Substitutions in a minibinder against tropinone reductase I

Target, tropinone reductase I: MALNFESPYHLSQLAYPLFKASQIGTIVSISAVAGYMACDVGSVYGPAKGAINQLVKNLACEWAKDNIRVNGVAPGAIFTPLTQNAFIDEKISKGVNARIPLGRPGLPNEVSSVVTFLCLPTASYVTGQTVIVDGGFSINAFIPF

Starting minibinder, 63 residues: MYKITLAGMEFILPAIKDSKGRPTAIFLFDDDGSSMLVIRYNKKGELELLITNDEDATVEKIN

The site centred on target strand Thr26–Ile30, which paired with the binder's third strand through backbone hydrogen bonds. Binder side chains reached two flanking target helices, one bearing Leu11, Ala15, Leu18 and Phe19, the other Ser112, Val115, Thr116 and Cys119. No measurements were involved; every structure and outcome was computed. Each design was made from the best so far, called the template.

Design 1. Pro14→Leu/Ile16→Trp/Gly33→Met changed three binder loop residues. Pro14 had rested on target Thr116 and Ile16 on target Leu120, while Gly33 only grazed the surface. Relative to the template, this was predicted to be a far poorer binder. No reliable binding pose emerged, so contacts could not explain the loss.

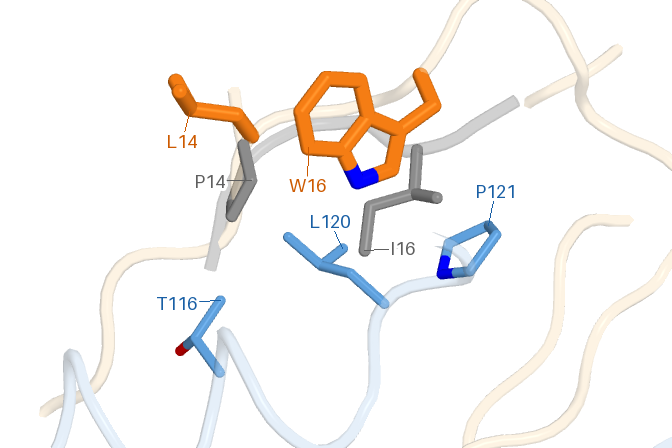
Ile16→Trp and Pro14→Leu, with old side chains gray, new ones orange, and target Thr116, Leu120 and Pro121 blue. Here and below, any dashes link polar atoms that lie close in one sampled model; the text goes by what most predictions agree on, which may be fewer bonds.

Design 2. Leu13→Ala/Ile16→Leu/Arg22→Ile/Phe29→Ile replaced residues touching target Thr116, Leu120, Ile24 and, for Phe29, Pro8 and the paired strand. The variant was expected to fall far short of the template in binding. It could not be placed with confidence, and no single substitution could be blamed.

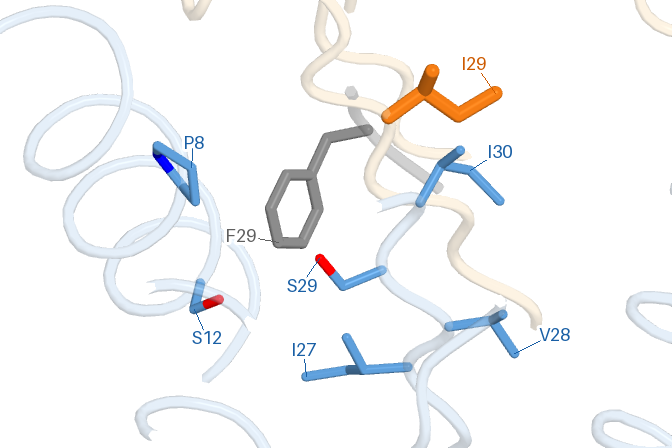
Phe29→Ile beside target Pro8, Ser12 and Ile27–Ile30.

Design 3. Phe29→Ile/Asp30→Phe/Asp31→Glu altered the end of the third strand, where Phe29 met target Pro8, Ile27 and Ser29, Asp30 met target Ala32, and Asp31 met target Ser31 and Ile52. Predicted binding was enhanced, and this became the template. Ile29 added a backbone hydrogen bond to target Val28, Phe30 covered target Ile30, and Glu31 hydrogen-bonded to target Ser31. Fuller strand pairing and a new nonpolar contact probably acted together.

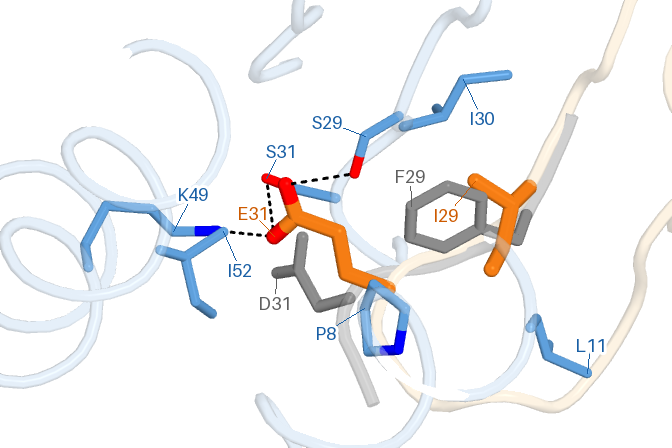
Asp31→Glu and Phe29→Ile near target Pro8, Leu11, Ser29–Ser31 and Ile52.

Design 4. In Pro23→Ile/Glu31→Arg/Arg40→Tyr, the outgoing Pro23 and Arg40 had contacted target Ser22, and Glu31 had sat among target Pro8, Ile30, Ser31 and Ile52. The bottom line was much poorer predicted binding. No dependable pose remained; reversing the charge at the closely surrounded position 31 was one possible cause.

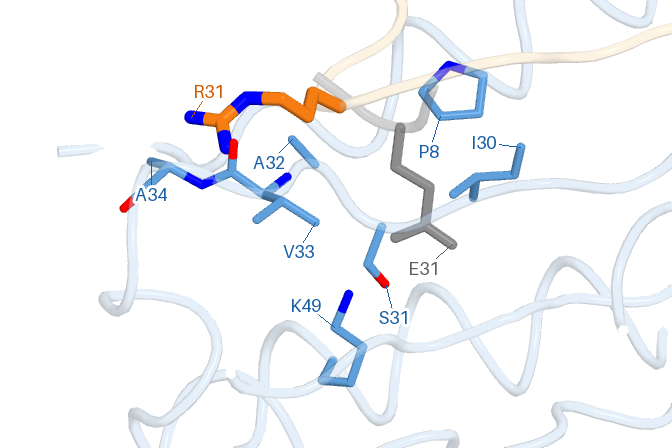
Glu31→Arg, laid onto the earlier pose, near target Pro8, Ile30, Ser31 and Lys49.

Design 5. Arg22→Met/Arg40→Ile removed two arginines, the first lying against target Gln23 and Ile24, the second hydrogen-bonded to target Ser22. For this binder, the pair hindered modelled binding. Met22 scarcely reached target Ile24, and Ile40 touched target Leu18, which binder Val38 released. The new nonpolar contact apparently did not repay those losses.

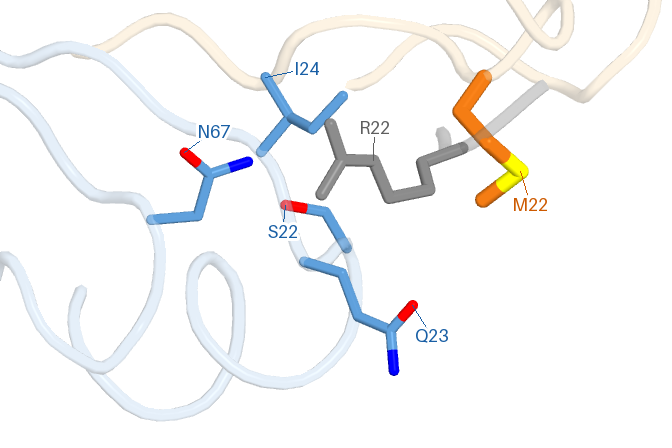
Arg22→Met beside target Ser22, Gln23, Ile24 and Asn67.

Design 6. Ala25→Met/Phe27→Ile changed two strand residues facing target Phe19; Phe27 also touched target Leu11, Ser12, Ala15 and Ile27. On evaluation, the pair helped predicted binding and was carried forward. Met25 extended to target Leu18 and Ser22, while Ile27 retained target Ala15, Phe19 and Ile27. Methionine's reach and isoleucine's preference for strands could each have contributed.

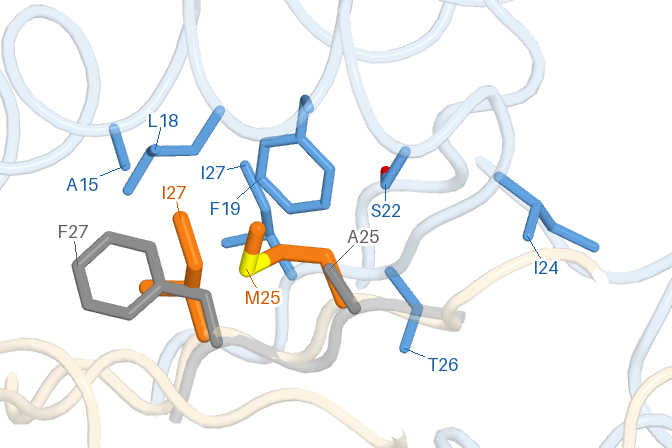
Phe27→Ile and Ala25→Met with target Ala15, Leu18, Phe19, Ser22 and Ile27.

Design 7. Ile27→Thr/Phe30→Gly shrank the side chains lying against target Ala15, Phe19 and Ile27, and against target Ile30, respectively. Compared with the template, this made a poorer predicted binder. Thr27 lost target Ala15, Gly30 hardly met target Ile30, and binder Glu31 lost its backbone hydrogen bond. Less nonpolar cover and a looser strand were plausible reasons.

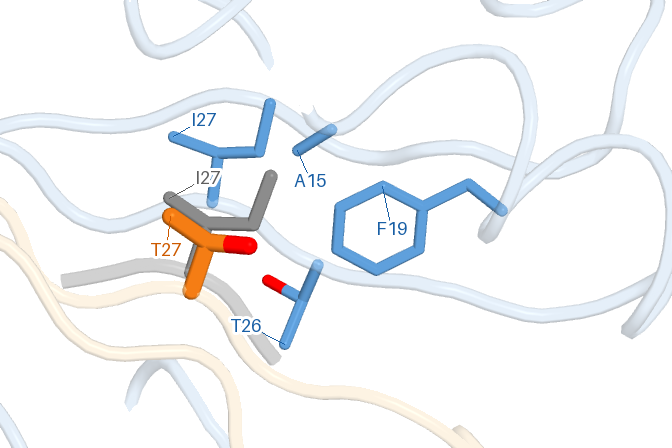
Ile27→Thr near target Ala15, Phe19, Thr26 and Ile27.

Design 8. With Leu28→Gly/Phe30→Trp/Val38→Met, the binder exchanged its partners for target Val28 and Ile30, and a valine that brushed target Ala15 and Leu18. Its binding was expected to trail the template's by a wide margin. The pose was uncertain, leaving only conjecture: a mid-strand glycine may have been too flexible, or tryptophan too bulky.

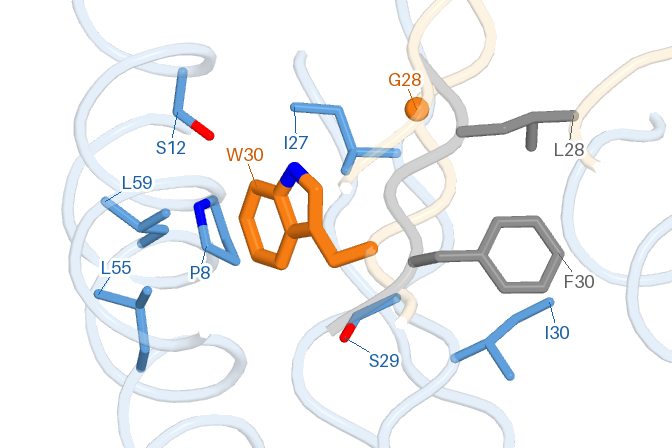
Phe30→Trp and Leu28→Gly with target Pro8, Ile27, Ile30, Leu55 and Leu59.

Design 9. Before Leu13→Met/Thr24→Ile/Asp32→Glu/Gly33→Asp, Leu13 touched target Thr116, Thr24 skimmed target Ile24, Asp32 met target Ala32, and Gly33 had no lasting contact. Computed binding was enhanced, and all four substitutions entered the template. Met13 added target Cys119, and binder Ile24 and Asp18 settled against target Ile24. Contacts at positions 32 and 33 were unchanged, so the added nonpolar packing seemed the likelier source.

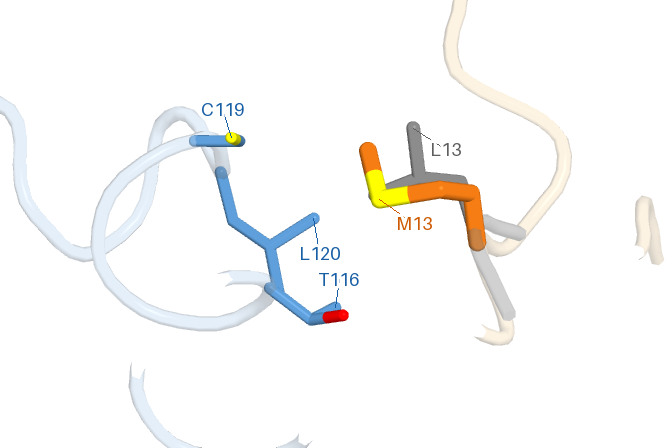
Leu13→Met beside target Thr116, Cys119 and Leu120.

Design 10. Asp18→Val/Leu28→Tyr/Glu32→Phe/Asp33→Leu replaced residues touching target Ile24, Val28 and Ala32, respectively, plus the unengaged Asp33. The net result was poorer predicted binding. The binder moved: Tyr28 hydrogen-bonded to target Leu11 and Ser12, while Ile16 left target Leu120 and Pro121. The other three new side chains found little to touch, so their hydrophobicity probably bought nothing.

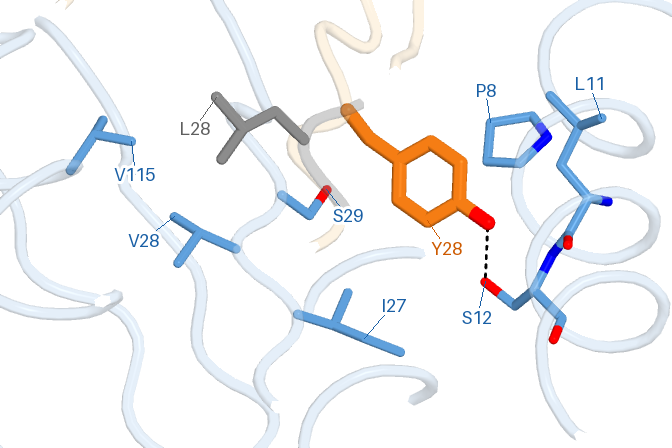
Leu28→Tyr with target Leu11, Ser12, Ile27–Ser29 and Val115.

Design 11. Met25→Ala/Ile27→Phe/Ile29→Glu/Glu31→Asp changed all four residues whose backbones paired with target Ile24–Ile30. The set was predicted to hinder binding. The strand slipped by two residues, putting Ala25 opposite target Thr26 and Val28, and Phe27 opposite target Val28 and Ile30, while Asp31 lost steady contact. These side chains thus appeared to help set the strand's alignment.

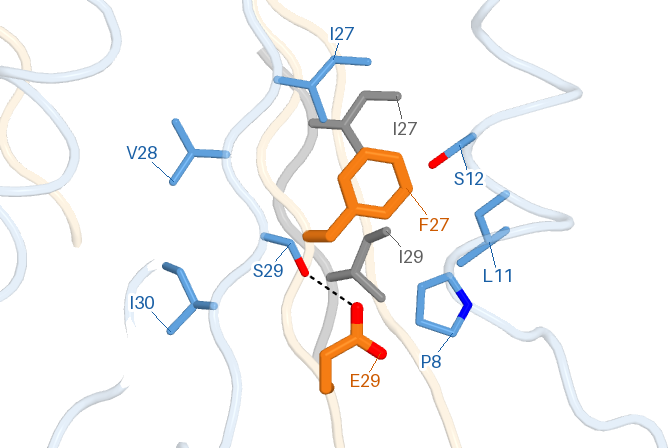
Ile27→Phe and Ile29→Glu, with the old binder laid onto the new pose, near target Pro8, Leu11 and Ile27–Ile30.

Design 12. In Leu28→Ile/Ser34→Gln/Ser35→Lys/Glu48→Asp, only Leu28 had held a firm contact, with target Val28. The substitutions helped computed binding and were kept. Ile28 now lay against target Val115 and Cys119, while the other three remained largely off the interface. A better fit to that helix was the simplest reading, although Ile28 was not tested alone.

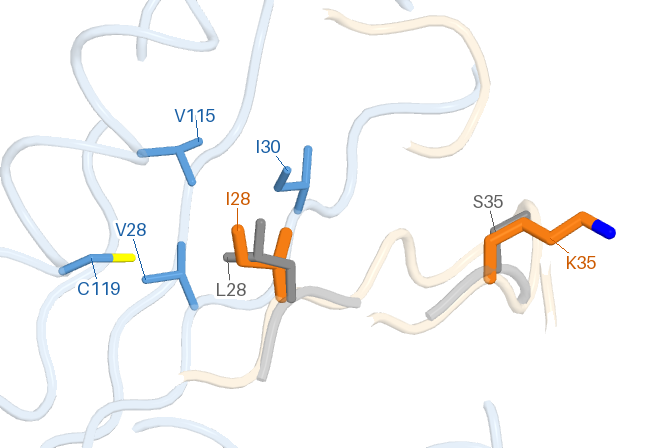
Leu28→Ile and Ser35→Lys with target Val28, Ile30, Val115 and Cys119.

Design 13. Lys17→Ile/Ile27→Leu/Glu31→Ile replaced a lysine grazing target Pro121, the isoleucine on target Ala15 and Phe19, and a glutamate by now hydrogen-bonded to target Ser29. Relative to the template, the modelled binder was poorer. Leu27 lost target Ala15, as threonine had, and Ile31 packed broadly but could not form the side-chain hydrogen bond. Either loss may have mattered.

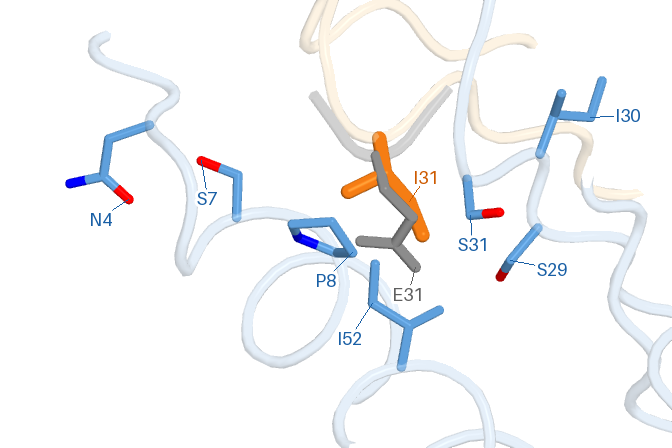
Glu31→Ile among target Pro8, Ser29–Ser31 and Ile52.

Design 14. Before Phe11→Tyr/Lys17→Arg/Arg22→Glu/Asp33→Pro, Phe11 covered target Ile30, Ser112 and Val115, Arg22 leaned on target Ile24, and the others made glancing contacts. The variant was expected to fall short of the template in binding. Tyr11 kept the same partners, but Glu22 disengaged and binder Met13 lost target Cys119. Those losses, or a hydroxyl in mostly nonpolar surroundings, might have been responsible.

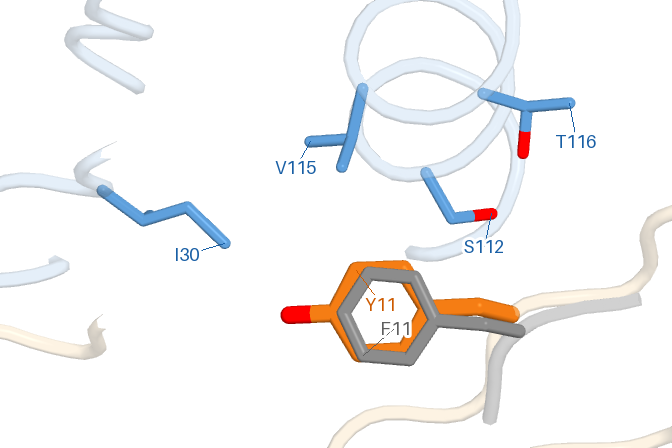
Phe11→Tyr against target Ile30, Ser112, Val115 and Thr116.

Design 15. Arg22→Gln/Ile26→Gly/Val38→Pro altered the arginine on target Ile24, the isoleucine bridging target Thr26 and Cys119, and the valine near target Leu18. Predicted binding was greatly diminished. In a shifted pose, Gln22 and Gly26 made little or no contact, although Pro38 reached target Ala15, Leu18 and Phe19. Glycine and proline both suit strands poorly, which probably compounded the lost packing.

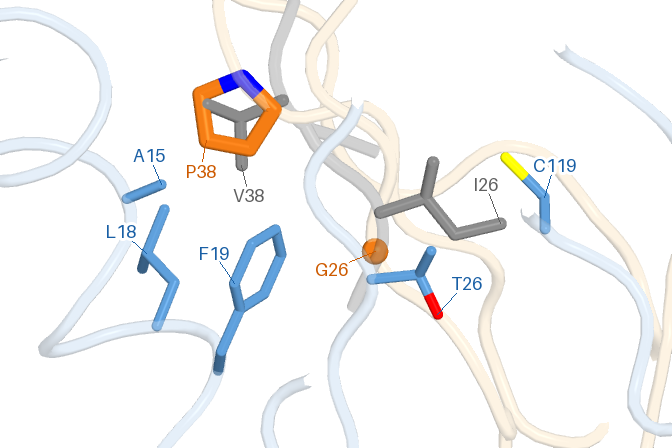
Ile26→Gly and Val38→Pro with target Ala15, Leu18, Phe19, Thr26 and Cys119.

Design 16. Met13→Leu/Ile28→Ala/Ile29→Glu/Phe30→Asp changed two residues touching the target helix around Cys119 and two engaging the target strand around Ile30. On balance, predicted binding was about unaffected, and the template stayed. The binder repositioned, with Ala28 on target Ile30, Asp30 free, and Glu29 in a salt bridge with target Lys49. That charge pair may have offset the lost packing; in design 11, Glu29 had formed no such bridge.

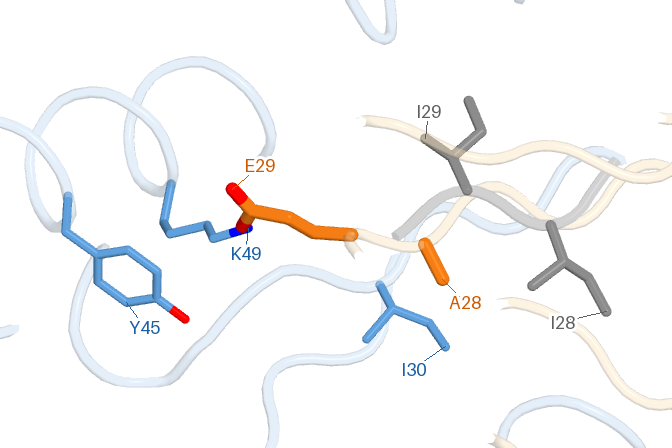
Ile29→Glu and Ile28→Ala, with the old binder laid onto the new pose, near target Ile30, Tyr45 and Lys49.

The best overall was design 12: MYKITLAGMEFIMPAIKDSKGRPIMIIIIFEEDQKMLVIRYNKKGELDLLITNDEDATVEKIN

It combined the substitutions of designs 3, 6, 9 and 12. It was predicted to bind far better than the starting minibinder, through a confidently modelled interface.

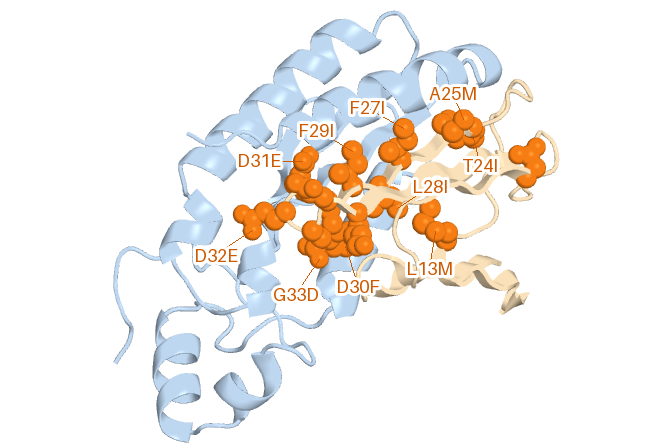
The final complex, with the target pale blue, the binder pale orange, and side chains that differ from the start as orange spheres.

The predictions favored a binder strand paired with target Ile24–Ile30 through the backbones of positions 25, 27, 29 and 31, with nonpolar side chains on both faces. On one face, Met25 and Ile27 covered target Ala15, Leu18 and Phe19. On the other, Ile26 and Ile28 reached target Cys119, and Phe30 covered target Ile30. Binder Phe11, Met13 and Ile16 extended the nonpolar surface along target Ser112–Pro121, and binder Ile24 met target Ile24. The preferred design also had strand-forming isoleucine at 29, hydrogen-bonding glutamate at 31 and arginines at 22 and 40.

The predictions disfavored sets that put glycine or proline into the binder's strands, replaced Arg22 or Glu31, exchanged Ile27, or enlarged positions 28 and 30 to tyrosine and tryptophan, respectively. Because substitutions always came in groups, these preferences remained inferences, and a shifted pose with a salt bridge to target Lys49 tolerated small or acidic residues at binder positions 28–30.